Nanobody variants at the surface of a bacterial DUF4160 protein

The starting design is a 121-residue nanobody that lies across strands and helices of its target, a bacterial DUF4160 domain-containing protein. All structures and outcomes here are computed rather than measured, each effect reflecting how a predicted interface is rated.

Target sequence: MPTFADIGPYKLFFYSAEGNEPPHIHVRRDRATAKFWLDPVRIATSRRFTDSDLRALQKLVEENEVEIMEAWNDYFVD

Starting design: EVQLVESGGGLVQPGRSLTLSCAASGFTVSDALMTWYRQAPGKQRELVAFILGDMIYYADSVKGRFTISRDNAKNSIYLQMNSLRPEDTALYYCAAGGLSRYQRRKSRVYWGQGTQVTVSS

The two are predicted to dock like this:
């Protein structure tokens, strides 16, 4: 499970088995989880995050989309 | 170019309050991840608080005593520090953007120079 980044209690990461899917990033805080597709950034699934949290997390992913896409490609595509 | 300028530090007695400011230029704070960090001599840098949109986080050591806020008109963030303790003594600095783990190349984290807070009797 490669980690892209942390900030406080939030972890942004990939699952190693998901390289066949379109590029995306997972976010976790405790038992709350979200998945965002990339290019463009949009929510795929979420659990236990509020709508306000998801809006903030989407902005975070958008602000880091270039770096996240580079990390995806380094890990899965080469 | 991006700049972050902290101000508001000083020497205060325990139990007193201070407000730190971080004025940003070169980008808009309203949509950015903005973070206050602190570092005491000989210690690791510690996340104090962040604000991103409506999402706010505080480290357990400051929760209930510190408040982060944003003023979009002044393109600034603030850290209101109440009930200050000697262990709050540190260089405080704001950071914009950036995430801490993955760096194939240099992170786009912008740092201010910092403002010193000293809590002593």
């Amino acid at each position: 499970m490669p980690t892209f980044a942390d900030i406080g209690p939030y972890k942004l990461f990939f699952y190693s088995a998901e390289g066949n899917e379109p590029p995306h990033i997972h976010v976790r805080r405790d038992r709350a989880t979200a998945k965002f597709w990339l290019d463009p950034v949009r929510i795929a699934t979420s659990r236990r995050f509020t709508d306000s949290d998801l809006r903030a997390l989407q902005k975070l992913v958008e602000e880091n989309e270039v770096e996240i896409m580079e990390a995806w490609n380094d890990y899965f595509v080469d | 170019e991006v700049q972050l300028v902290e101000s508001g530090g000083g020497l205060v007695q325990p139990g007193r309050s201070l407000t730190l400011s971080c004025a940003a230029s070169g980008f808009t704070v309203s949509d950015a991840l903005m973070t206050w960090y602190r570092q005491a001599p000989g210690k690791q840098r510690e996340l104090v608080a962040f604000i991103l949109g409506d999402m706010i986080y505080y480290a357990d050591s400051v929760k209930g005593r510190f408040t982060i806020s944003r003023d979009n008109a002044k393109n600034s963030i603030y850290l209101q520090m109440n009930s200050l303790r000697p262990e709050d003594t540190a260089l405080y600095y704001c950071a914009a953007g950036g995430l801490s783990r993955y760096q194939r190349r240099k992170s786009r984290v912008y740092w201010g120079q910092g403002t010193q807070v000293t809590v002593s009797s």

Residues are numbered sequentially along each chain, not by an antibody scheme. Binder L33, L47, F50, L52, M55 and L99 cover a largely hydrophobic patch around target I7, Y10, A56 and L60, while binder Y102 rests against target F4 and A71. Around them, binder D31, R104 and R105 form salt bridges with target K59, D74 and E70, respectively. Each step edits the parent sequence, meaning the best binder so far, and is compared with it.

Step 1 looks at L52P, Y57D and R104E, and the prediction is much weaker binding. In the parent, L52 touches target A56 and L60, Y57 covers target G8 and P9, and R104 pairs with target D74. The variant cannot be placed reliably. Lost packing and repulsion from D74 are both plausible causes.

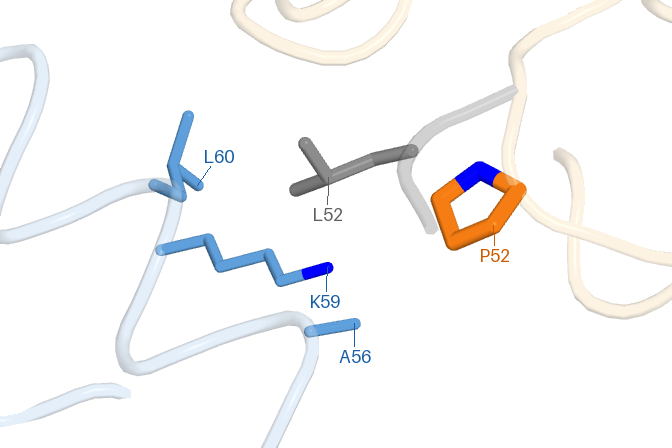
L52P laid onto the parent pose near target A56, K59 and L60, with the old side chain gray, the new one orange and target residues blue. Dashes in these pictures mark polar contacts in a single prediction; the text goes by what most predictions agree on, which may be fewer bonds.

With A32K, M55L and L99W applied in step 2, binding is predicted to improve. Binder position 32 makes no steady contact before or after, and L55 inherits methionine's contacts with target Y10, A56 and L57. W99 keeps target F4, A5, I7 and L60, exchanges L12 for N64, and adds a backbone hydrogen bond to target D6. The pose shifts, and binder D54 replaces D31 as the partner of target K59. The larger ring may fill the patch better, though its effect is not isolated. All three edits enter the parent sequence.

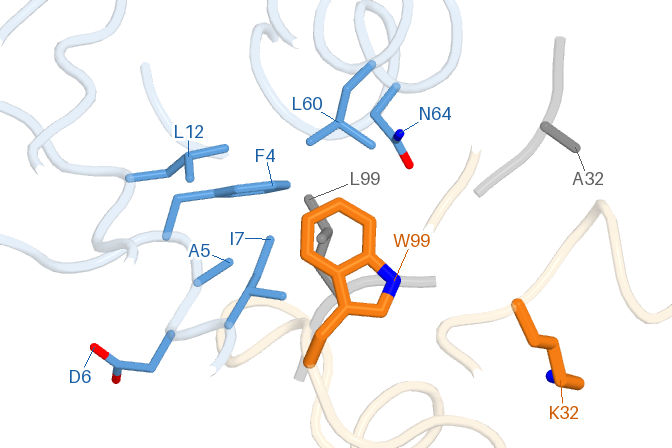
L99W and A32K, with target residues including F4, D6, I7 and N64.

Step 3, F50Y, ranks far below the parent sequence in the predictions. Binder F50 lies against target I7 and Y10, whereas the variant has no dependable pose. Tyrosine adds only a hydroxyl, which suggests that this site lacks the room or a hydrogen-bond partner for it.

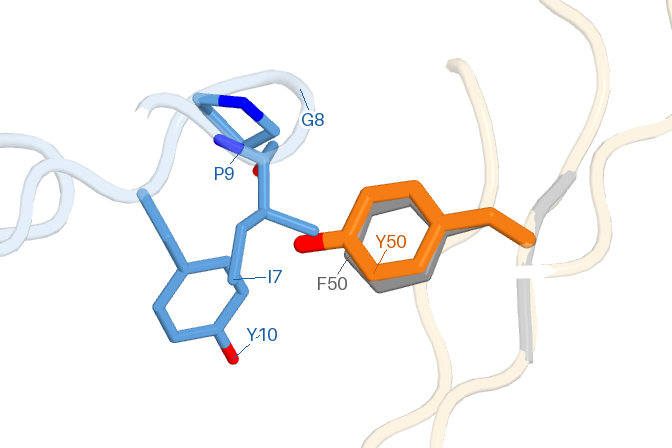
F50Y laid onto the parent pose beside target I7, G8, P9 and Y10.

The step 4 variant, W99S with R101I, is expected to bind far worse. Besides the tryptophan ring, it gives up an arginine that forms a salt bridge with target D6 and a backbone hydrogen bond with target F4. No clear arrangement emerges, perhaps because CDR3 loses its hold on this strand.

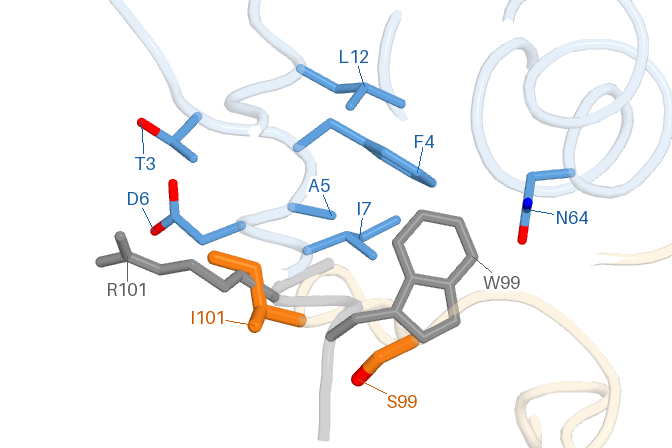
W99S and R101I, with target residues including F4, A5, D6 and I7.

Step 5 tries F50M, L52V and W99K, and predicted binding falls sharply. All three original side chains touch target I7. The new contacts are uncertain, but removing two rings, shortening a leucine and adding a charge probably suits this nonpolar area poorly.

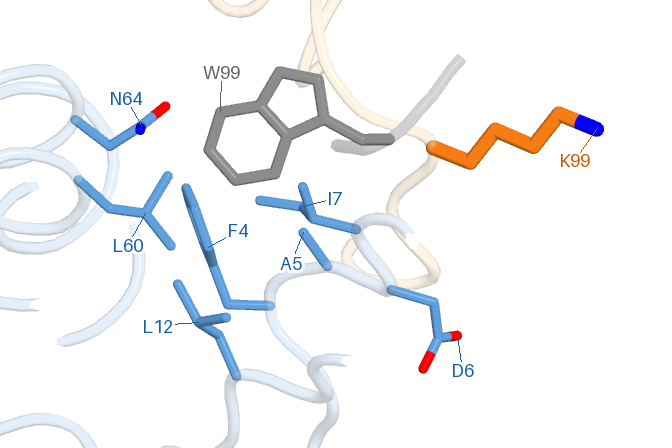
W99K, with target residues including F4, I7, L12 and L60.

With L55D, Y57L and R101N in step 6, modelled binding is greatly reduced. The edits put an acid beside target Y10, A56 and L57, take a ring off target P9 and remove the charge paired with target D6. Any of these could explain why the variant finds no settled position.

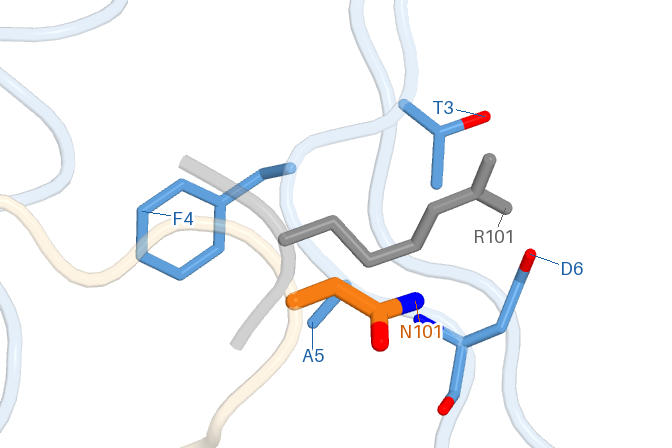
R101N beside target T3, F4, A5 and D6.

The calculation places step 7, L55V with Y102G, below the parent sequence. Binder Y102 contacts target F4, E70, A71 and D74 and hydrogen-bonds to D74. Glycine has no side chain to do this, and valine has less reach toward target Y10. The pose is unresolved, and either loss may contribute.

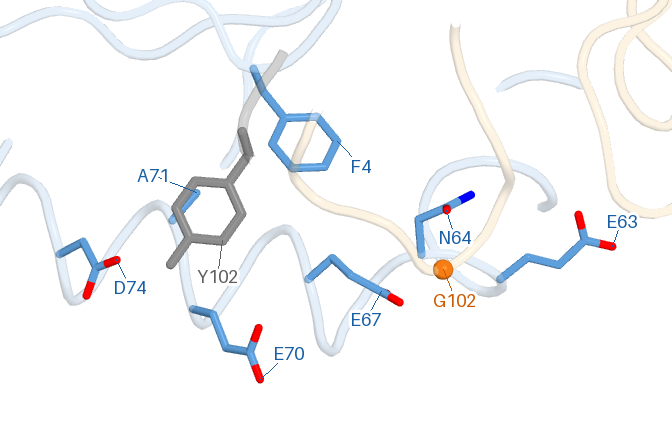
Y102G laid onto the parent pose near target F4, E70, A71 and D74.

The Y102R variant of step 8 is predicted to bind far worse. Arginine might seem to suit target E70 and D74, yet no reliable complex results. The tyrosine ring's fit against target F4 and A71 apparently matters more than a complementary charge.

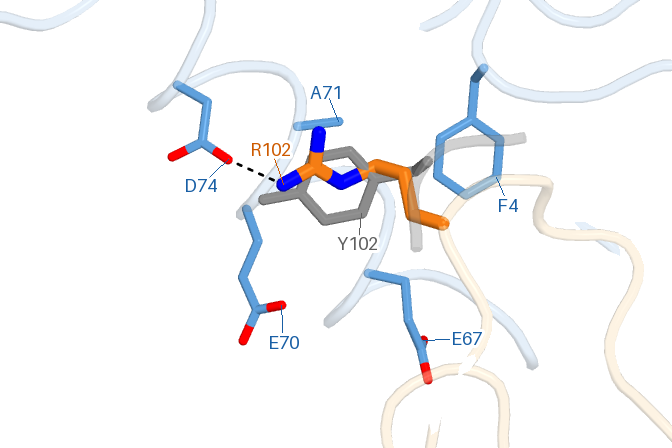
Y102R among target F4, E67, E70, A71 and D74.

Step 9 examines L55I, Y57M and W99R, and the forecast is a large loss of binding. Contacts with target Y10 and P9 would fall to differently shaped side chains, and a charge replaces the ring beside target I7 and L60. That charge is a likely problem, but the combined edits and uncertain pose leave the cause open.

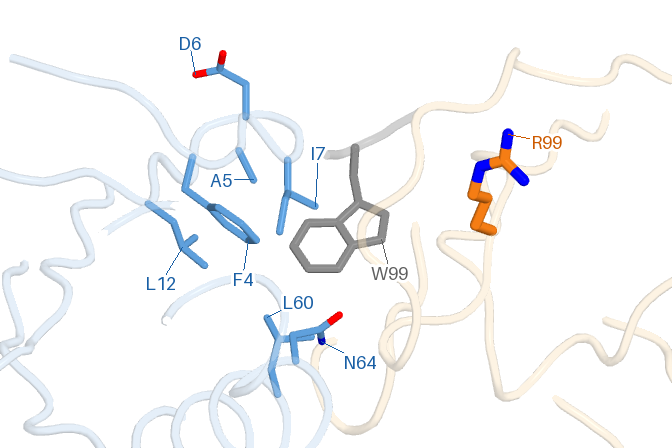
W99R laid onto the parent pose near target F4, I7, L60 and N64.

With L55D alone in step 10, expected binding drops steeply. Leucine's contacts with target Y10, A56 and L57 give way to an undefined pose, probably because a carboxylate is costly to bury there. This edit could by itself account for step 6.

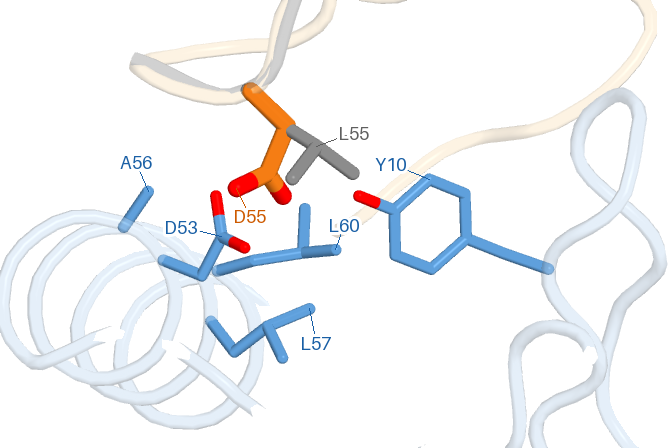
L55D laid onto the parent pose near target Y10, D53, A56 and L57.

Step 11, combining F50I, Y57F and Y102D, is computed to fall far below the parent sequence. It removes the rings lying against target I7 and F4 and brings an acid toward target E70 and D74. With no trustworthy pose, poorer packing and repulsion remain inferences.

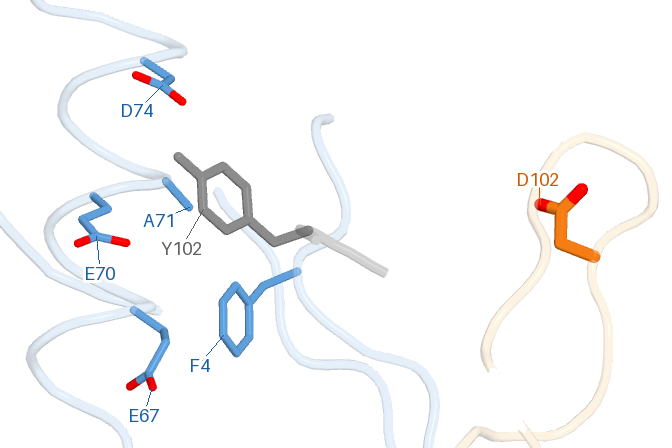
Y102D laid onto the parent pose near target F4, E70, A71 and D74.

The W99S variant of step 12 binds far worse in the model and has no well-defined placement. Serine cannot span target F4, I7 and L60 as tryptophan does. Together with the lysine and arginine variants, this suggests that binder position 99 needs hydrophobic bulk in this parent.

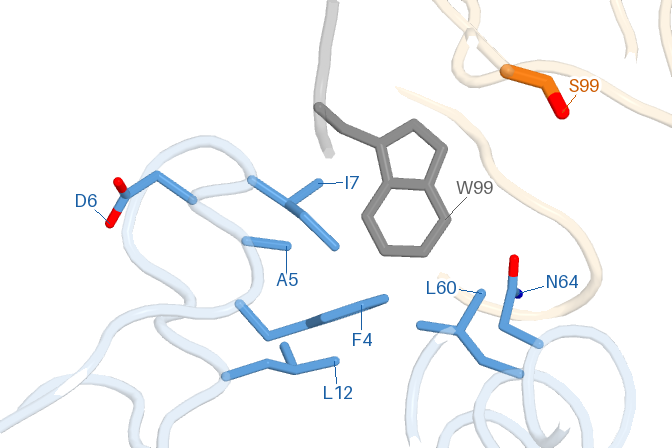
W99S laid onto the parent pose near target F4, I7, L60 and N64.

Step 13 looks at G98L, and the prediction is much stronger binding. Glycine makes no steady contact, whereas leucine reaches target A5, I7, L60 and N64, probably burying more of the hydrophobic patch. As the pose shifts, binder L33 and L47 regain target L60 and I7, respectively, and binder K32 forms a salt bridge with target E63. Binder L52 leaves target I7, and binder D54 leaves target A56 and K59. G98L joins the parent sequence.

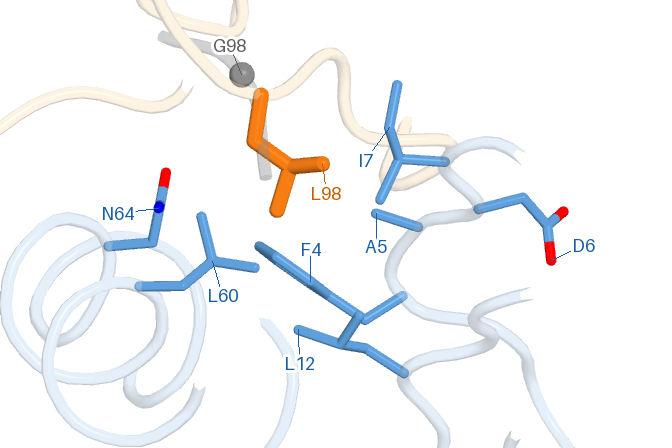
G98L, with the old binder laid onto the new pose, near target A5, I7, L60 and N64.

With F50Y, L98F and R105L in step 14, computed binding is much reduced and the pose becomes uncertain. Binder R105 only grazes target D74 in the parent, while phenylalanine may crowd the site beside target A5 and L60. F50Y is already unfavorable alone in step 3, so L98F cannot be judged separately.

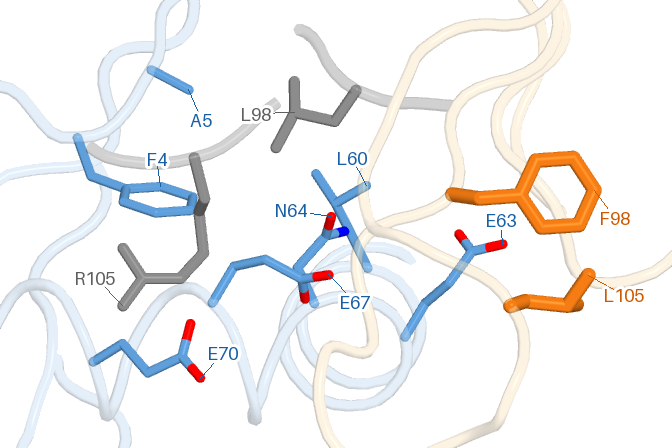
L98F and R105L laid onto the parent pose near target A5, L60, N64 and E70.

The model ranks step 15, L55N, R101I and R108S, far below the parent sequence. N55 trades packing for hydrogen bonds to target Y10, R29 and D53. I101 loses the salt bridge to target D6 and the backbone bond to target F4, and S108 loses the salt bridge to target E67, leaving both with glancing contacts. The new hydrogen bonds seem not to repay these losses.

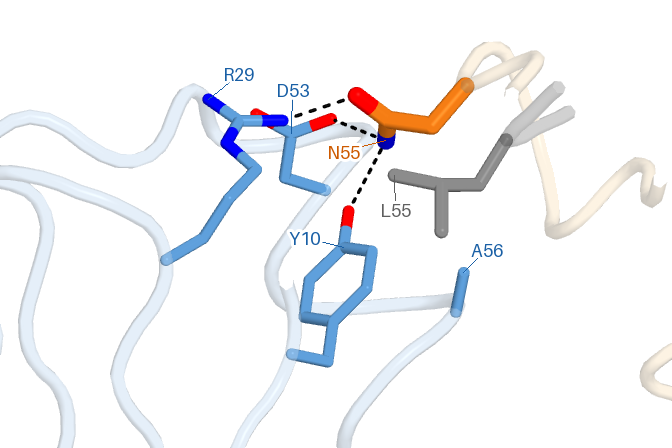
L55N beside target Y10, R29, D53 and A56.

The step 16 variant, L55D, R104D and R105L, is predicted to bind far worse. D55 leaves target Y10 and D53 for a salt bridge with target K59. Position 104 stays out of steady contact, and position 105 skims target P2, T3 and F4 instead of D74. In the shifted pose, binder L47 loses target I7, L98 loses target N64, and S100 loses its hydrogen bond to target F4, which probably outweighs the new ion pair.

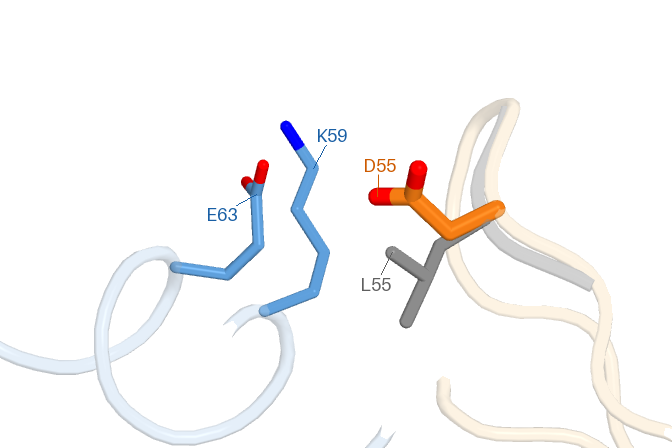
L55D, with the old binder laid onto the new pose, near target K59 and E63.

Step 17 tries L52I and S100I, and predicted binding improves. I52 keeps target A56 and exchanges L60 for K59. I100 gives up serine's hydrogen bond to the target F4 backbone but rests against both F4 and E67. Binder L33 gains a backbone hydrogen bond to target E63, L55 reaches target L57 and R101 reaches target A5, while L98 loses target L60. The branched side chains may seat the loops better, though neither is tested alone. Both are carried forward.

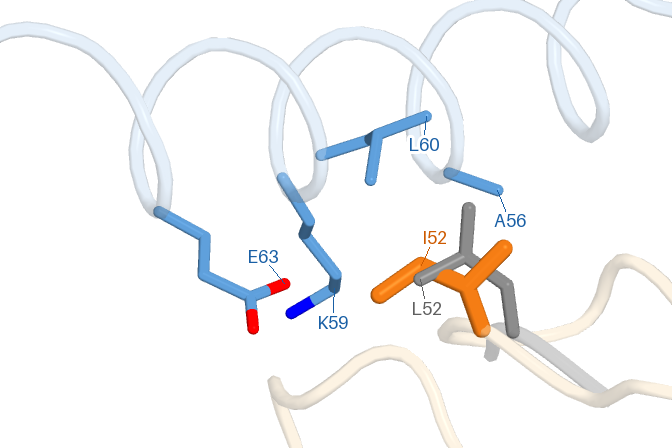
L52I beside target A56, K59, L60 and E63.

With R104G applied in step 18, binding is expected to stay about the same. Neither arginine nor glycine makes a steady target contact, so this side chain appears dispensable in the present pose. The parent sequence is kept.

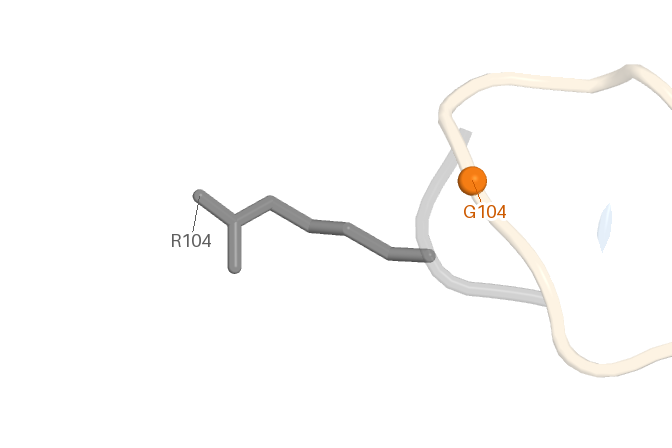
R104G, with no target residue close enough to be drawn.

The best design carries A32K, L52I, M55L, G98L, L99W and S100I. It ranks far above the start, and its interface is predicted with confidence.

Final design: EVQLVESGGGLVQPGRSLTLSCAASGFTVSDKLMTWYRQAPGKQRELVAFIIGDLIYYADSVKGRFTISRDNAKNSIYLQMNSLRPEDTALYYCAAGLWIRYQRRKSRVYWGQGTQVTVSS

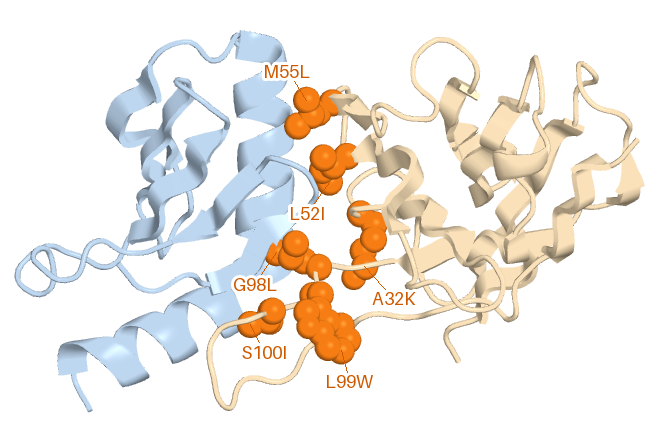
The final complex, with the target pale blue, the binder pale orange and side chains that differ from the start as orange spheres.

Against this target, the predictions favor close hydrophobic cover of F4, A5, I7, Y10, A56 and L60. On the binder, that means phenylalanine at 50, aliphatic side chains at 33, 47, 52, 55, 98 and 100, and a tyrosine at 102 that both packs and hydrogen-bonds to target D74. Tryptophan is favored at 99 where tested, although it is not among the final model's steady contacts. Complementary charges surround this core, with binder D31, K32, R101, R105 and R108 meeting target K59, E63, D6, D74 and E67, respectively.

The clearest things to avoid are an added hydroxyl at binder position 50, an acid at 55, serine at 99 and arginine in place of the ring at 102. Combined edits also argue, less directly, against a positive charge at 99 or the loss of R101. In these predictions, a new salt bridge or hydrogen bond does not rescue a variant that gives up its established contacts.